# Mutating a minibinder against a MaoC-like domain

An exposed strand edge is an awkward thing to bind: its backbone wants precisely placed hydrogen-bond partners, while the hydrophobic side chains nearby want to be covered. The MaoC-like domain-containing protein from the Terrabacteria group offers such an edge, flanked by helices and loops. The starting binder, 77 residues long, pairs a strand with the edge and lays a helix alongside.

Target sequence: MAASAEFKEQVRRAFAAIQPGQRYVFRRTFTEGDMALFCGLTGDYNPYHLDETFARASWYGRRILPGLLTGSMITHIGGLLGFVATEMHFRYLKAVYPGETVTCTVTFAEKDEEQRLLSAQASFVNQDGVEVLQAWFKGFPTFIRLQAEPSP

Starting binder: MKYIELTIKAWINPDGDDFFFEITVNSDDDDEESQYRSAIALLLIQALELLRSPKASPEMRRILRRMIREARAELGL

Modelled complex:
């Protein structure tokens, strides 16, 4: 069954609304509970993430977040836009520890008008100003979620 | 410091039913299976985020449900 005319128009409108240089920011603090839930989802109970005694003896000195738990911050921003990523690249730069706060900044870079694809870069910076993860992705938006103004 | 690069490609046609993915891991240590499973989890999270939207078309919902089914199977869920 082909996509409806209404959906195609929504996608066209969303694509037109995003311009190169446009930025979206999301900040969160990661907890040990987040690590446990993510490890449960993956089925990978790696001692670097779950075993404090093992991790303390390691070169990290503490348990560390799975890298793509941090990387999943881009899906929050993608959810705001209905963004379907068709390609994602991640480069892990530094371990993230429980209790750390990461700011993810997505900047749209290029629009391919022929393919109707957008590319974006994501910078992930911890509370100390250190970049911990880099991502690049491309795909297409399907909607733009309007943000309500904060209430006084 | 360890070096890890991860690439996730997913073929998703907004007008079609085709879906597949390709995951490439370049890592300094022996953790490729862990990174693969994390990448599948990320695809699952993306699909769930998109599926929650009331604006997702029936066409998109069909593709997203297939992504979820395949990602869950890959993770043993």
């Amino acid at each position: 069954m082909a996509a409806s005319a209404e959906f195609k128009e929504q996608v066209r409108r969303a694509f037109a609304a995003i311009q190169p240089g446009q930025r979206y920011v999301f900040r969160r603090t990661f907890t040990e509970g987040d690590m446990a839930l993510f490890c449960g989802l993956t089925g990978d109970y790696n001692p670097y993430h779950l075993d404090e005694t093992f991790a303390r003896a390691s070169w990290y000195g503490r348990r560390i977040l799975p890298g793509l738990l941090t990387g999943s911050m881009i899906t929050h921003i993608g959810g705001l836009l209905g963004f379907v990523a068709t390609e994602m690249h991640f480069r892990y730069l530094k371990a993230v520890y429980p209790g750390e706060t990461v700011t993810c900044t997505v900047t749209f870079a290029e629009k391919d008008e022929e393919q109707r694809l957008l590319s974006a870069q994501a910078s992930f910076v911890n509370q100390d100003g250190v970049e911990v993860l880099q991502a690049w992705f491309k795909g297409f938006p399907t909607f733009i979620r309007l943000q309500a103004e904060p209430s006084p | 410091m360890k070096y890890i690069e991860l690439t996730i490609k997913a073929w998703i046609n907004p007008d079609g039913d085709d879906f597949f993915f390709e995951i490439t891991v370049n890592s300094d240590d022996d953790d490729e299976e862990s990174q693969y499973r994390s990448a599948i989890a990320l695809l699952l999270i993306q699909a769930l985020e998109l599926l929650r939207s009331p604006k997702a078309s029936p066409e998109m919902r069909r593709i997203l449900r297939r992504m979820i089914r395949e990602a869950r199977a890959e993770l043993g869920l």

All structures here are predictions, and each binding verdict comes from scoring the modelled interface, not from measurement. Each mutant is compared with the parent sequence, meaning the best design up to that point.

## Ala39 to Pro

Changing binder Ala39 to Pro is predicted to diminish binding sharply. The alanine, in the first helix, only grazes target Leu68, and the mutant cannot be placed reliably on the target. Proline lacks a backbone NH, so it probably distorts a helix that supplies many other contacts.

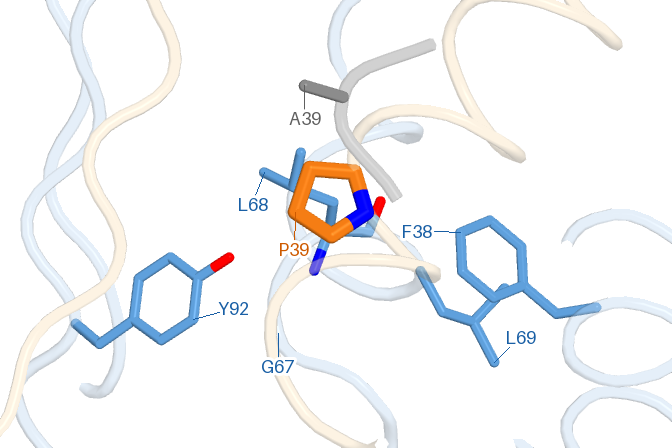
Ala39 to Pro, overlaid on the parent's pose near target Phe38, Leu68 and Tyr92, with the old side chain gray, the new one orange and target residues blue. Throughout, dashed lines are the polar contacts of just the one model drawn; the text goes by what most predictions agree on, which may be fewer bonds.

## Asp15 to Asn and Ala39 to Asp

With Asp15 to Asn and Ala39 to Asp, the binder comes out far behind in the prediction. Loop residue Asp15 sits at the fringe of target Met1, Ala3 and Lys8, and the mutant yields no dependable complex. A charge beside target Leu68 could be costly, but the two mutations cannot be separated.

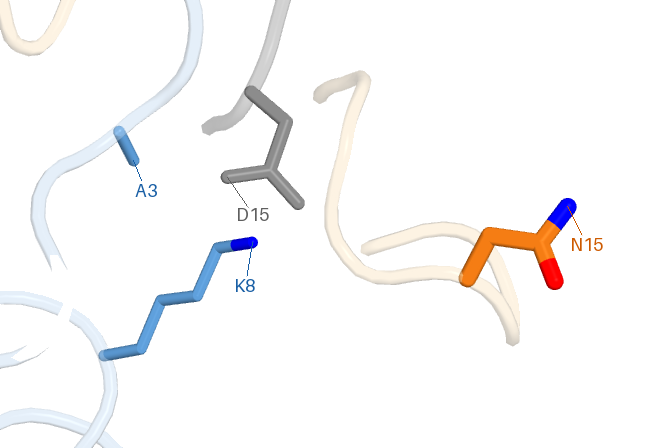
Asp15 to Asn, overlaid on the parent's pose beside target Ala3 and Lys8.

## Leu50 to Gln

Leu50 to Gln, in the binder's first helix, is predicted to boost binding. Leucine rests against target Gly82 and Phe83; glutamine lies over Gly78 and Gly82 and hydrogen-bonds to the Phe83 backbone. Glycines leave main chain accessible, which plausibly suits an amide.

Elsewhere, binder Glu49 gains hydrogen bonds to target Thr75 and His76, binder Asp15 forms a salt bridge with target Lys8, and binder Leu42 loses touch with target Leu68. This mutant becomes the parent sequence.

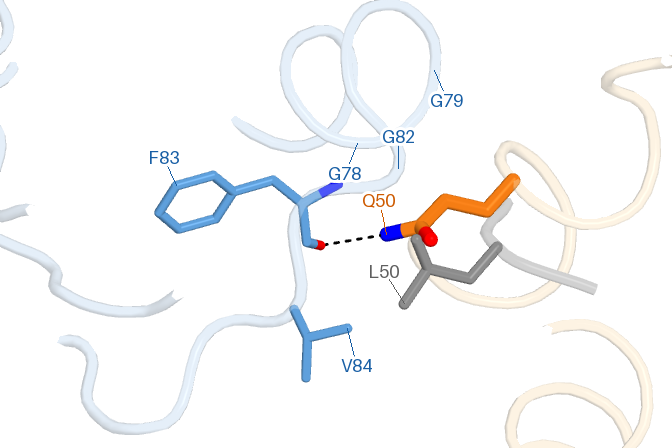
Leu50 to Gln beside target Gly78, Gly82 and Phe83.

## Ala10 to Thr

Ala10 to Thr, in the binder's pairing strand, is superior by the score. The backbone hydrogen bond with target Thr86 remains, and threonine adds one to the Ala85 backbone. That bond and threonine's preference for strands may both help, although binder Lys2 slips off target Trp59. Thr10 is carried forward.

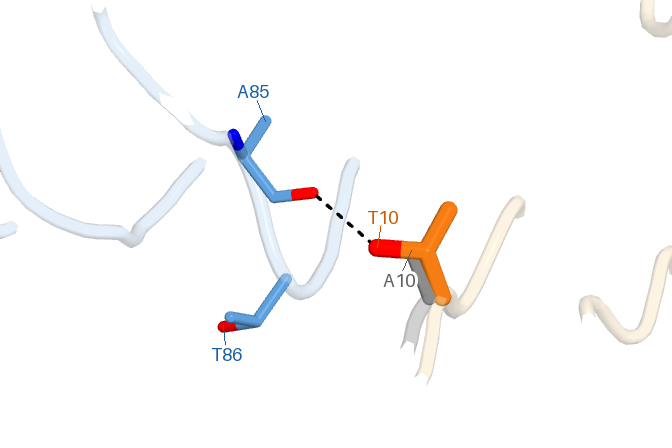
Ala10 to Thr next to target Ala85 and Thr86.

## Glu49 to Arg

Swapping binder Glu49 for Arg leaves predicted binding about the same. Both residues reach from the first helix to hydrogen-bond with target Thr75 and His76, and arginine also leans on His76. These partners can donate or accept hydrogen bonds, which may explain their indifference to charge. Glu49 stays.

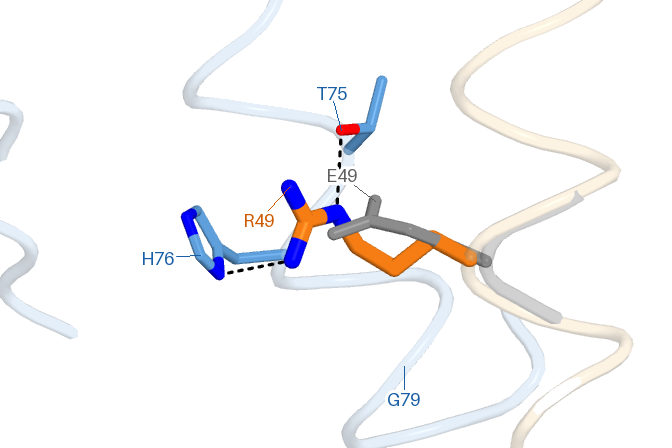
Glu49 to Arg facing target Thr75 and His76.

## Ile4 to Tyr

The Ile4 to Tyr mutant comes out behind in the prediction. Either residue on the binder's strand pairs with the backbone of target Tyr92 and lies against that residue, so the contacts do not explain the loss. Perhaps a beta-branched side chain holds the strand better. The mutation is dropped.

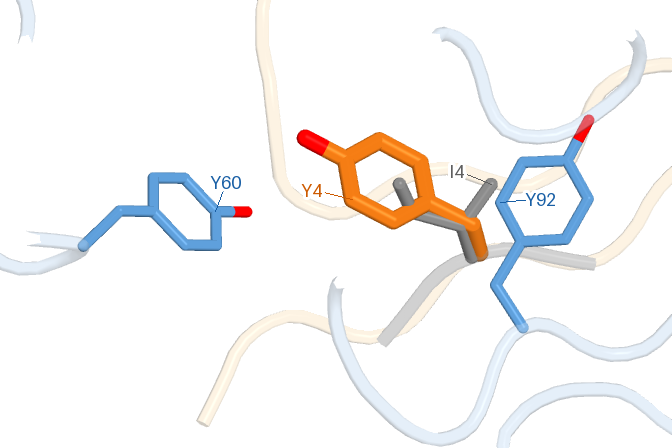
Ile4 to Tyr near target Tyr60 and Tyr92.

## Gln50 to Ala and Lys55 to Glu

Together, binder Gln50 to Ala and Lys55 to Glu are inferior by the score. Alanine gives up the contacts with target Gly78, Gly82 and the Phe83 backbone. In the following loop, Glu55 still touches target Phe143 but lacks lysine's hydrogen bond to the Ile144 backbone. Binder Lys2 returns to target Trp59. Shortening residue 50 looks costly, though it is not tested alone, and neither mutation is kept.

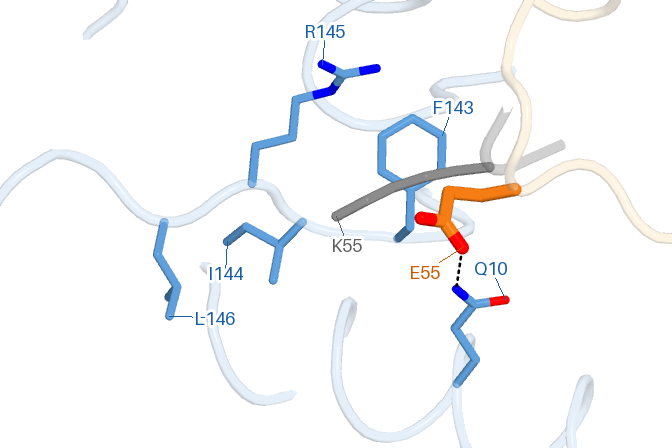
Lys55 to Glu near target Phe143, Ile144 and Arg145.

## Lys55 to Asp

On its own, binder Lys55 to Asp makes no real difference to the score. Aspartate keeps the contact with target Phe143 and loses the bond to the Ile144 backbone, which therefore seems dispensable. That points toward Ala50 as the previous mutant's problem, although Asp is not Glu. Lys55 remains.

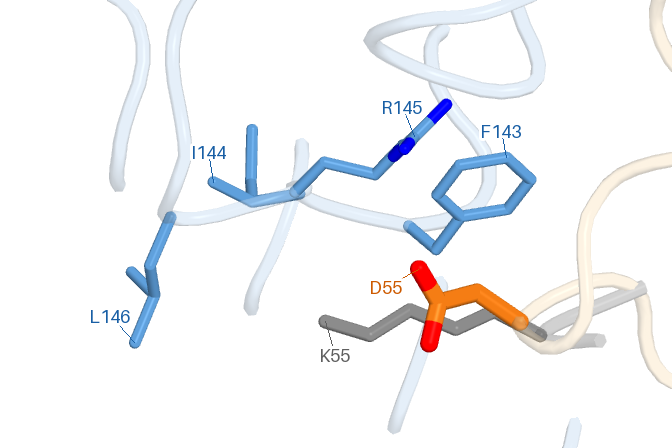
Lys55 to Asp beside target Phe143 and Ile144.

## Arg62 to Lys

Arg62 to Lys, in the binder's second helix, comes out level in the prediction. Lysine settles against target Met1, which arginine merely brushes, and binder Lys2 meets target Tyr60. A contact with a likely mobile terminus may be worth little. The parent sequence stands.

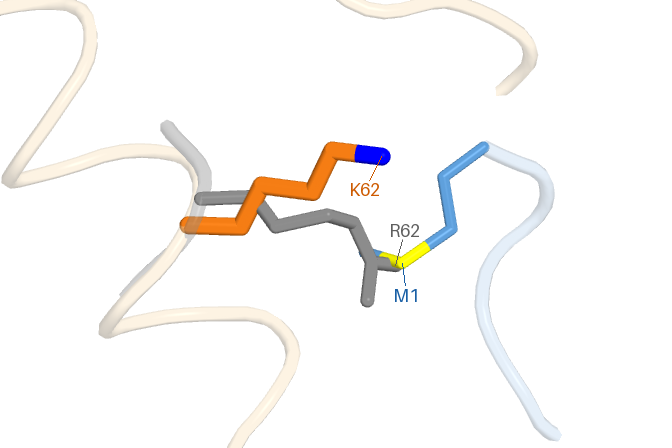
Arg62 to Lys next to target Met1.

## Ile8 to Thr and Glu59 to Ala

A large drop in predicted binding follows binder Ile8 to Thr with Glu59 to Ala. In the parent sequence, strand residue Ile8 pairs with and covers target Met88. Glu59, in the second helix, touches target Ala3 and Phe7 and hydrogen-bonds to Ser4. The mutant has no trustworthy docked arrangement; lost hydrophobic cover, lost hydrogen bonds or both could be responsible.

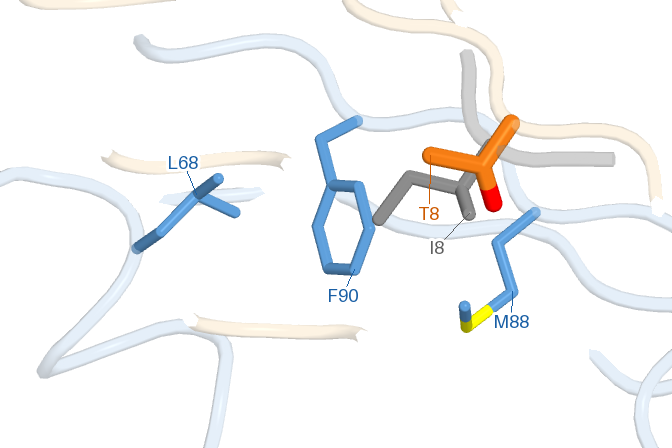
Ile8 to Thr near target Leu68, Met88 and Phe90.

## Leu6 to Trp and Leu43 to Tyr

Binder Leu6 to Trp plus Leu43 to Tyr is far inferior by the score. Leu6 pairs with the backbone of target Phe90 and contacts Leu68, while Leu43, in the first helix, hardly reaches target Met88. The prediction finds no convincing placement for the mutant. Either large ring might crowd the interface or the binder's own core.

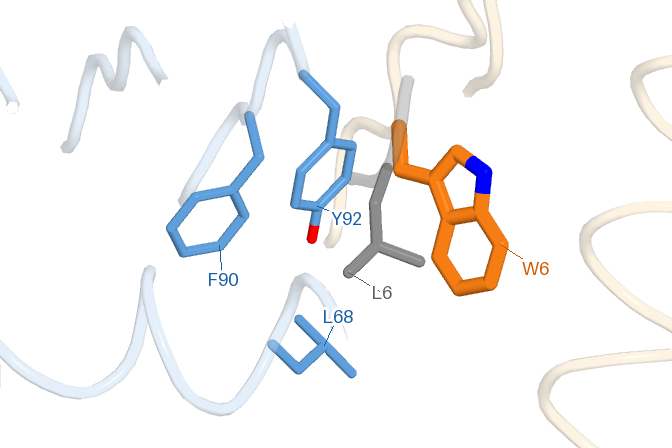
Leu6 to Trp among target Leu68, Phe90 and Tyr92.

## Ile4 to Thr and Pro14 to Phe

Combining binder Ile4 to Thr with Pro14 to Phe comes out ahead in the prediction. Thr4 preserves the pairing and packing with target Tyr92. In the loop after the strand, proline touches only target Phe7, whereas phenylalanine reaches Phe7, Val84 and Phe140. Binder Asp15 gains target Ala2, and binder Met60 leaves target Phe7 and Thr142.

Filling that hydrophobic patch is an attractive explanation, but neither mutation is isolated. Both enter the parent sequence.

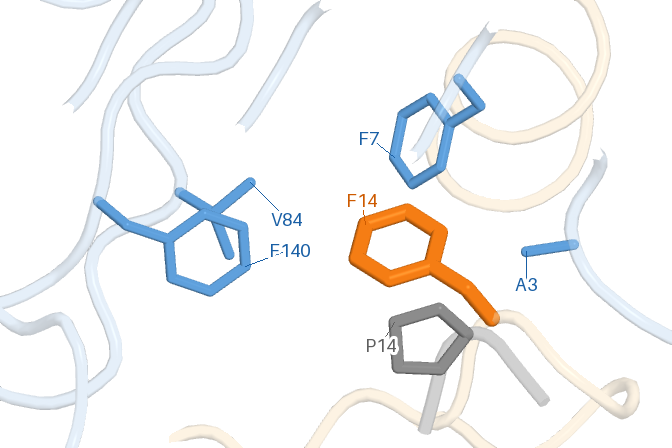
Pro14 to Phe beside target Phe7, Val84 and Phe140.

## Leu75 to Trp

Leu75 to Trp, in the binder's second helix, is predicted to diminish binding greatly. Tryptophan adds target Leu41 to leucine's contact with Thr42, and binder Ile12, Asp15 and Arg37 gain contacts too. However, binder Glu49 loses its bond to target His76, and binder Gln50 lifts off target Gly78. The bulky ring may shift how the helices sit, though these changes hardly account for so large a loss.

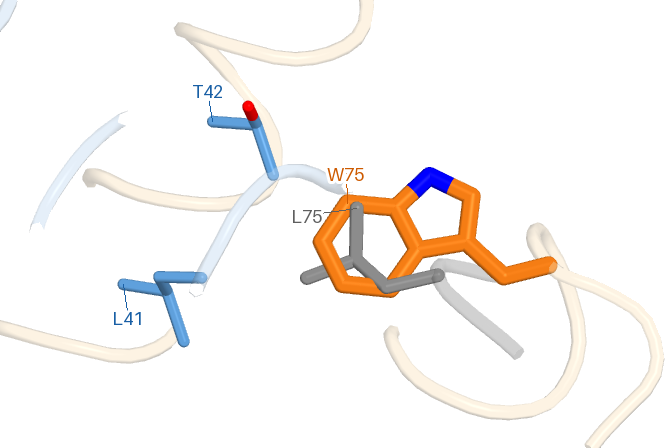
Leu75 to Trp against target Leu41 and Thr42.

## Ser38 to Gln and Lys55 to Asp

The score holds steady with binder Ser38 to Gln and Lys55 to Asp. In the first helix, glutamine retains serine's contacts with target Phe38 and Leu68, adds Pro66, and hydrogen-bonds to the Gly67 and Leu68 backbone. Asp55 trades the bond to target Ile144 for a salt bridge with Arg145. The cost of stripping water from these polar groups may cancel the gains. Neither mutation is adopted.

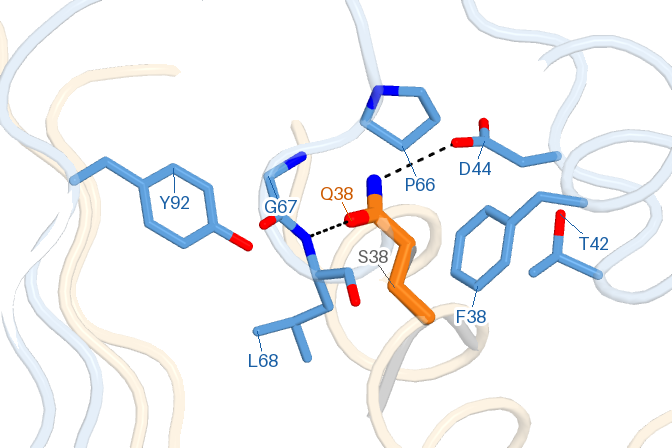
Ser38 to Gln near target Phe38, Pro66, Gly67 and Leu68.

## Lys9 to Arg

Predicted binding is essentially unchanged by Lys9 to Arg on the binder's strand. Lysine already lies against target Glu87, and arginine adds a salt bridge to it. Ion pairs open to water often contribute little, which may apply here. Lys9 stays.

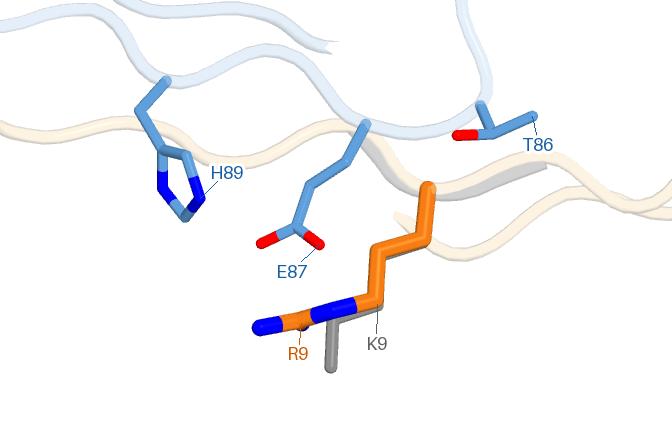
Lys9 to Arg alongside target Glu87 and His89.

## Leu6 to Phe and Leu77 to Glu

Binder Leu6 to Phe with Leu77 to Glu falls behind in the prediction. Phe6 keeps the strand pairing and touches target Phe90 and Tyr92 as well as Leu68, but binder Gln35 no longer rests on Tyr92. At the binder's C terminus, glutamate loses leucine's marginal contact with target Leu41. Crowding by the ring would fit the earlier Trp6 result, although both tests include a second mutation.

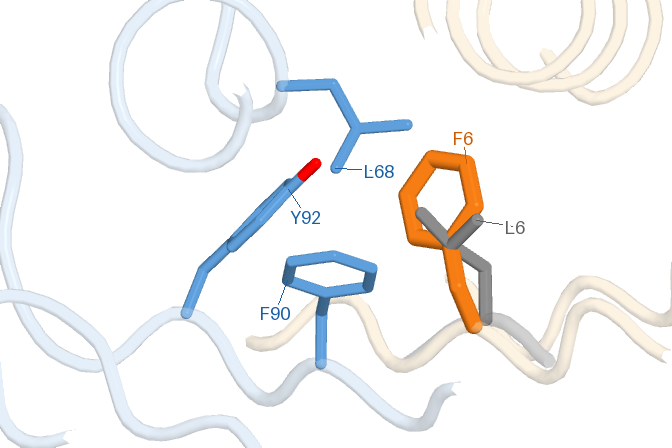
Leu6 to Phe among target Leu68, Phe90 and Tyr92.

## Leu6 to Ile and Gln50 to Tyr

Pairing binder Leu6 to Ile with Gln50 to Tyr roughly ties the parent sequence by the score. Ile6 keeps its backbone bond and the contact with target Leu68, and adds Tyr92. Tyr50 stays on target Gly82 but exchanges Gly78 and the Phe83 backbone bond for contact with Phe143 and a hydrogen bond to Thr142. Binder Met60 regains target Phe7 and Thr142. Both mutations may be tolerated, or their effects may cancel; neither is kept.

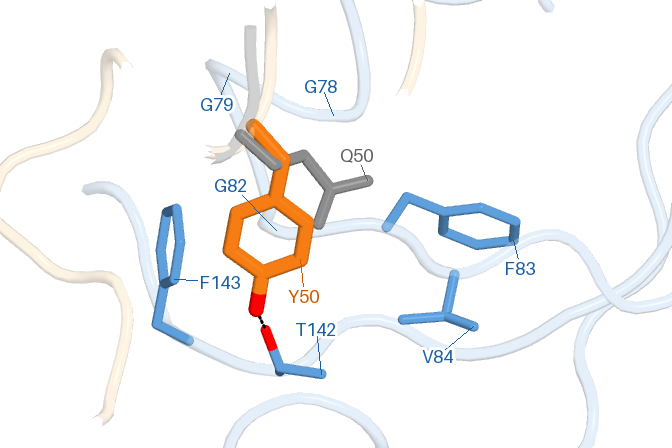
Gln50 to Tyr near target Gly82, Phe83, Thr142 and Phe143.

## Lys55 to Asp

Tested alone on the present parent sequence, binder Lys55 to Asp again leaves predicted binding about level. Aspartate stays on target Phe143 and replaces the Ile144 backbone bond with a salt bridge to Arg145. Neither interaction appears preferable, and lysine is retained.

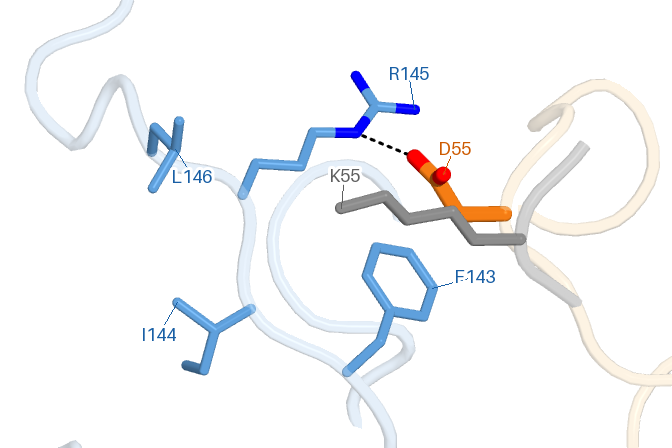
Lys55 to Asp near target Phe143, Ile144 and Arg145.

## Glu49 to Arg

Binder Glu49 to Arg comes out even with this parent sequence too. Glutamate hydrogen-bonds to target Thr75 and His76 and touches Gly79; arginine bonds only to Thr75 but lies against both Thr75 and His76. A long polar side chain of either charge seems adequate, and Glu49 stays.

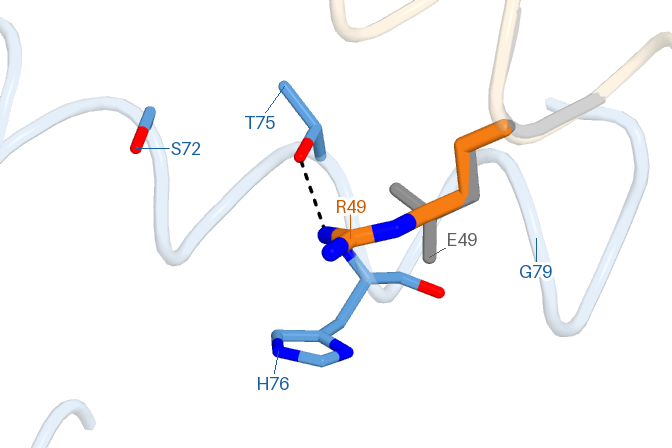
Glu49 to Arg beside target Thr75, His76 and Gly79.

## What this target wants from a binder

The best design carries Ile4 to Thr, Ala10 to Thr, Pro14 to Phe and Leu50 to Gln. It is far superior to the starting binder by the score, and its interface is modelled with confidence.

Best binder: MKYTELTIKTWINFDGDDFFFEITVNSDDDDEESQYRSAIALLLIQALEQLRSPKASPEMRRILRRMIREARAELGL

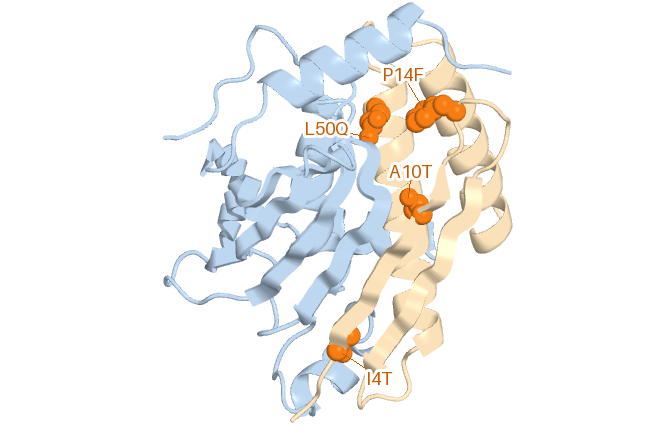
The final complex, with the target pale blue, the binder pale orange and side chains that differ from the start as orange spheres.

The predictions favor a strand in which binder residues 4, 6, 8 and 10 pair with target Tyr92, Phe90, Met88 and Thr86. The preferred side chains are beta-branched at 4, medium-sized and aliphatic at 6 and 8, and threonine at 10, where it also bonds to the target backbone. Binder Phe14 covers target Phe7, Val84 and Phe140, though its benefit is seen only together with Thr4.

They also favor an unbroken first helix, with binder Ala41, Leu42 and Ile45 covering the surface around target Phe38, Leu41 and Leu68. Binder position 50 appears to need length and a hydrogen-bonding tip, as Gln and perhaps Tyr provide. Charge is flexible at binder positions 49 and 55, and extra salt bridges bring no predicted gain.

In the binder, the predictions argue against Pro39, Tyr4 and Trp75. Evidence from double mutants also cautions against Asp39, aromatics at 6 or 43, Ala50, and changing Ile8 and Glu59 together. Additional contacts do not guarantee better predicted binding, especially when a bulky side chain makes them at its neighbors' expense.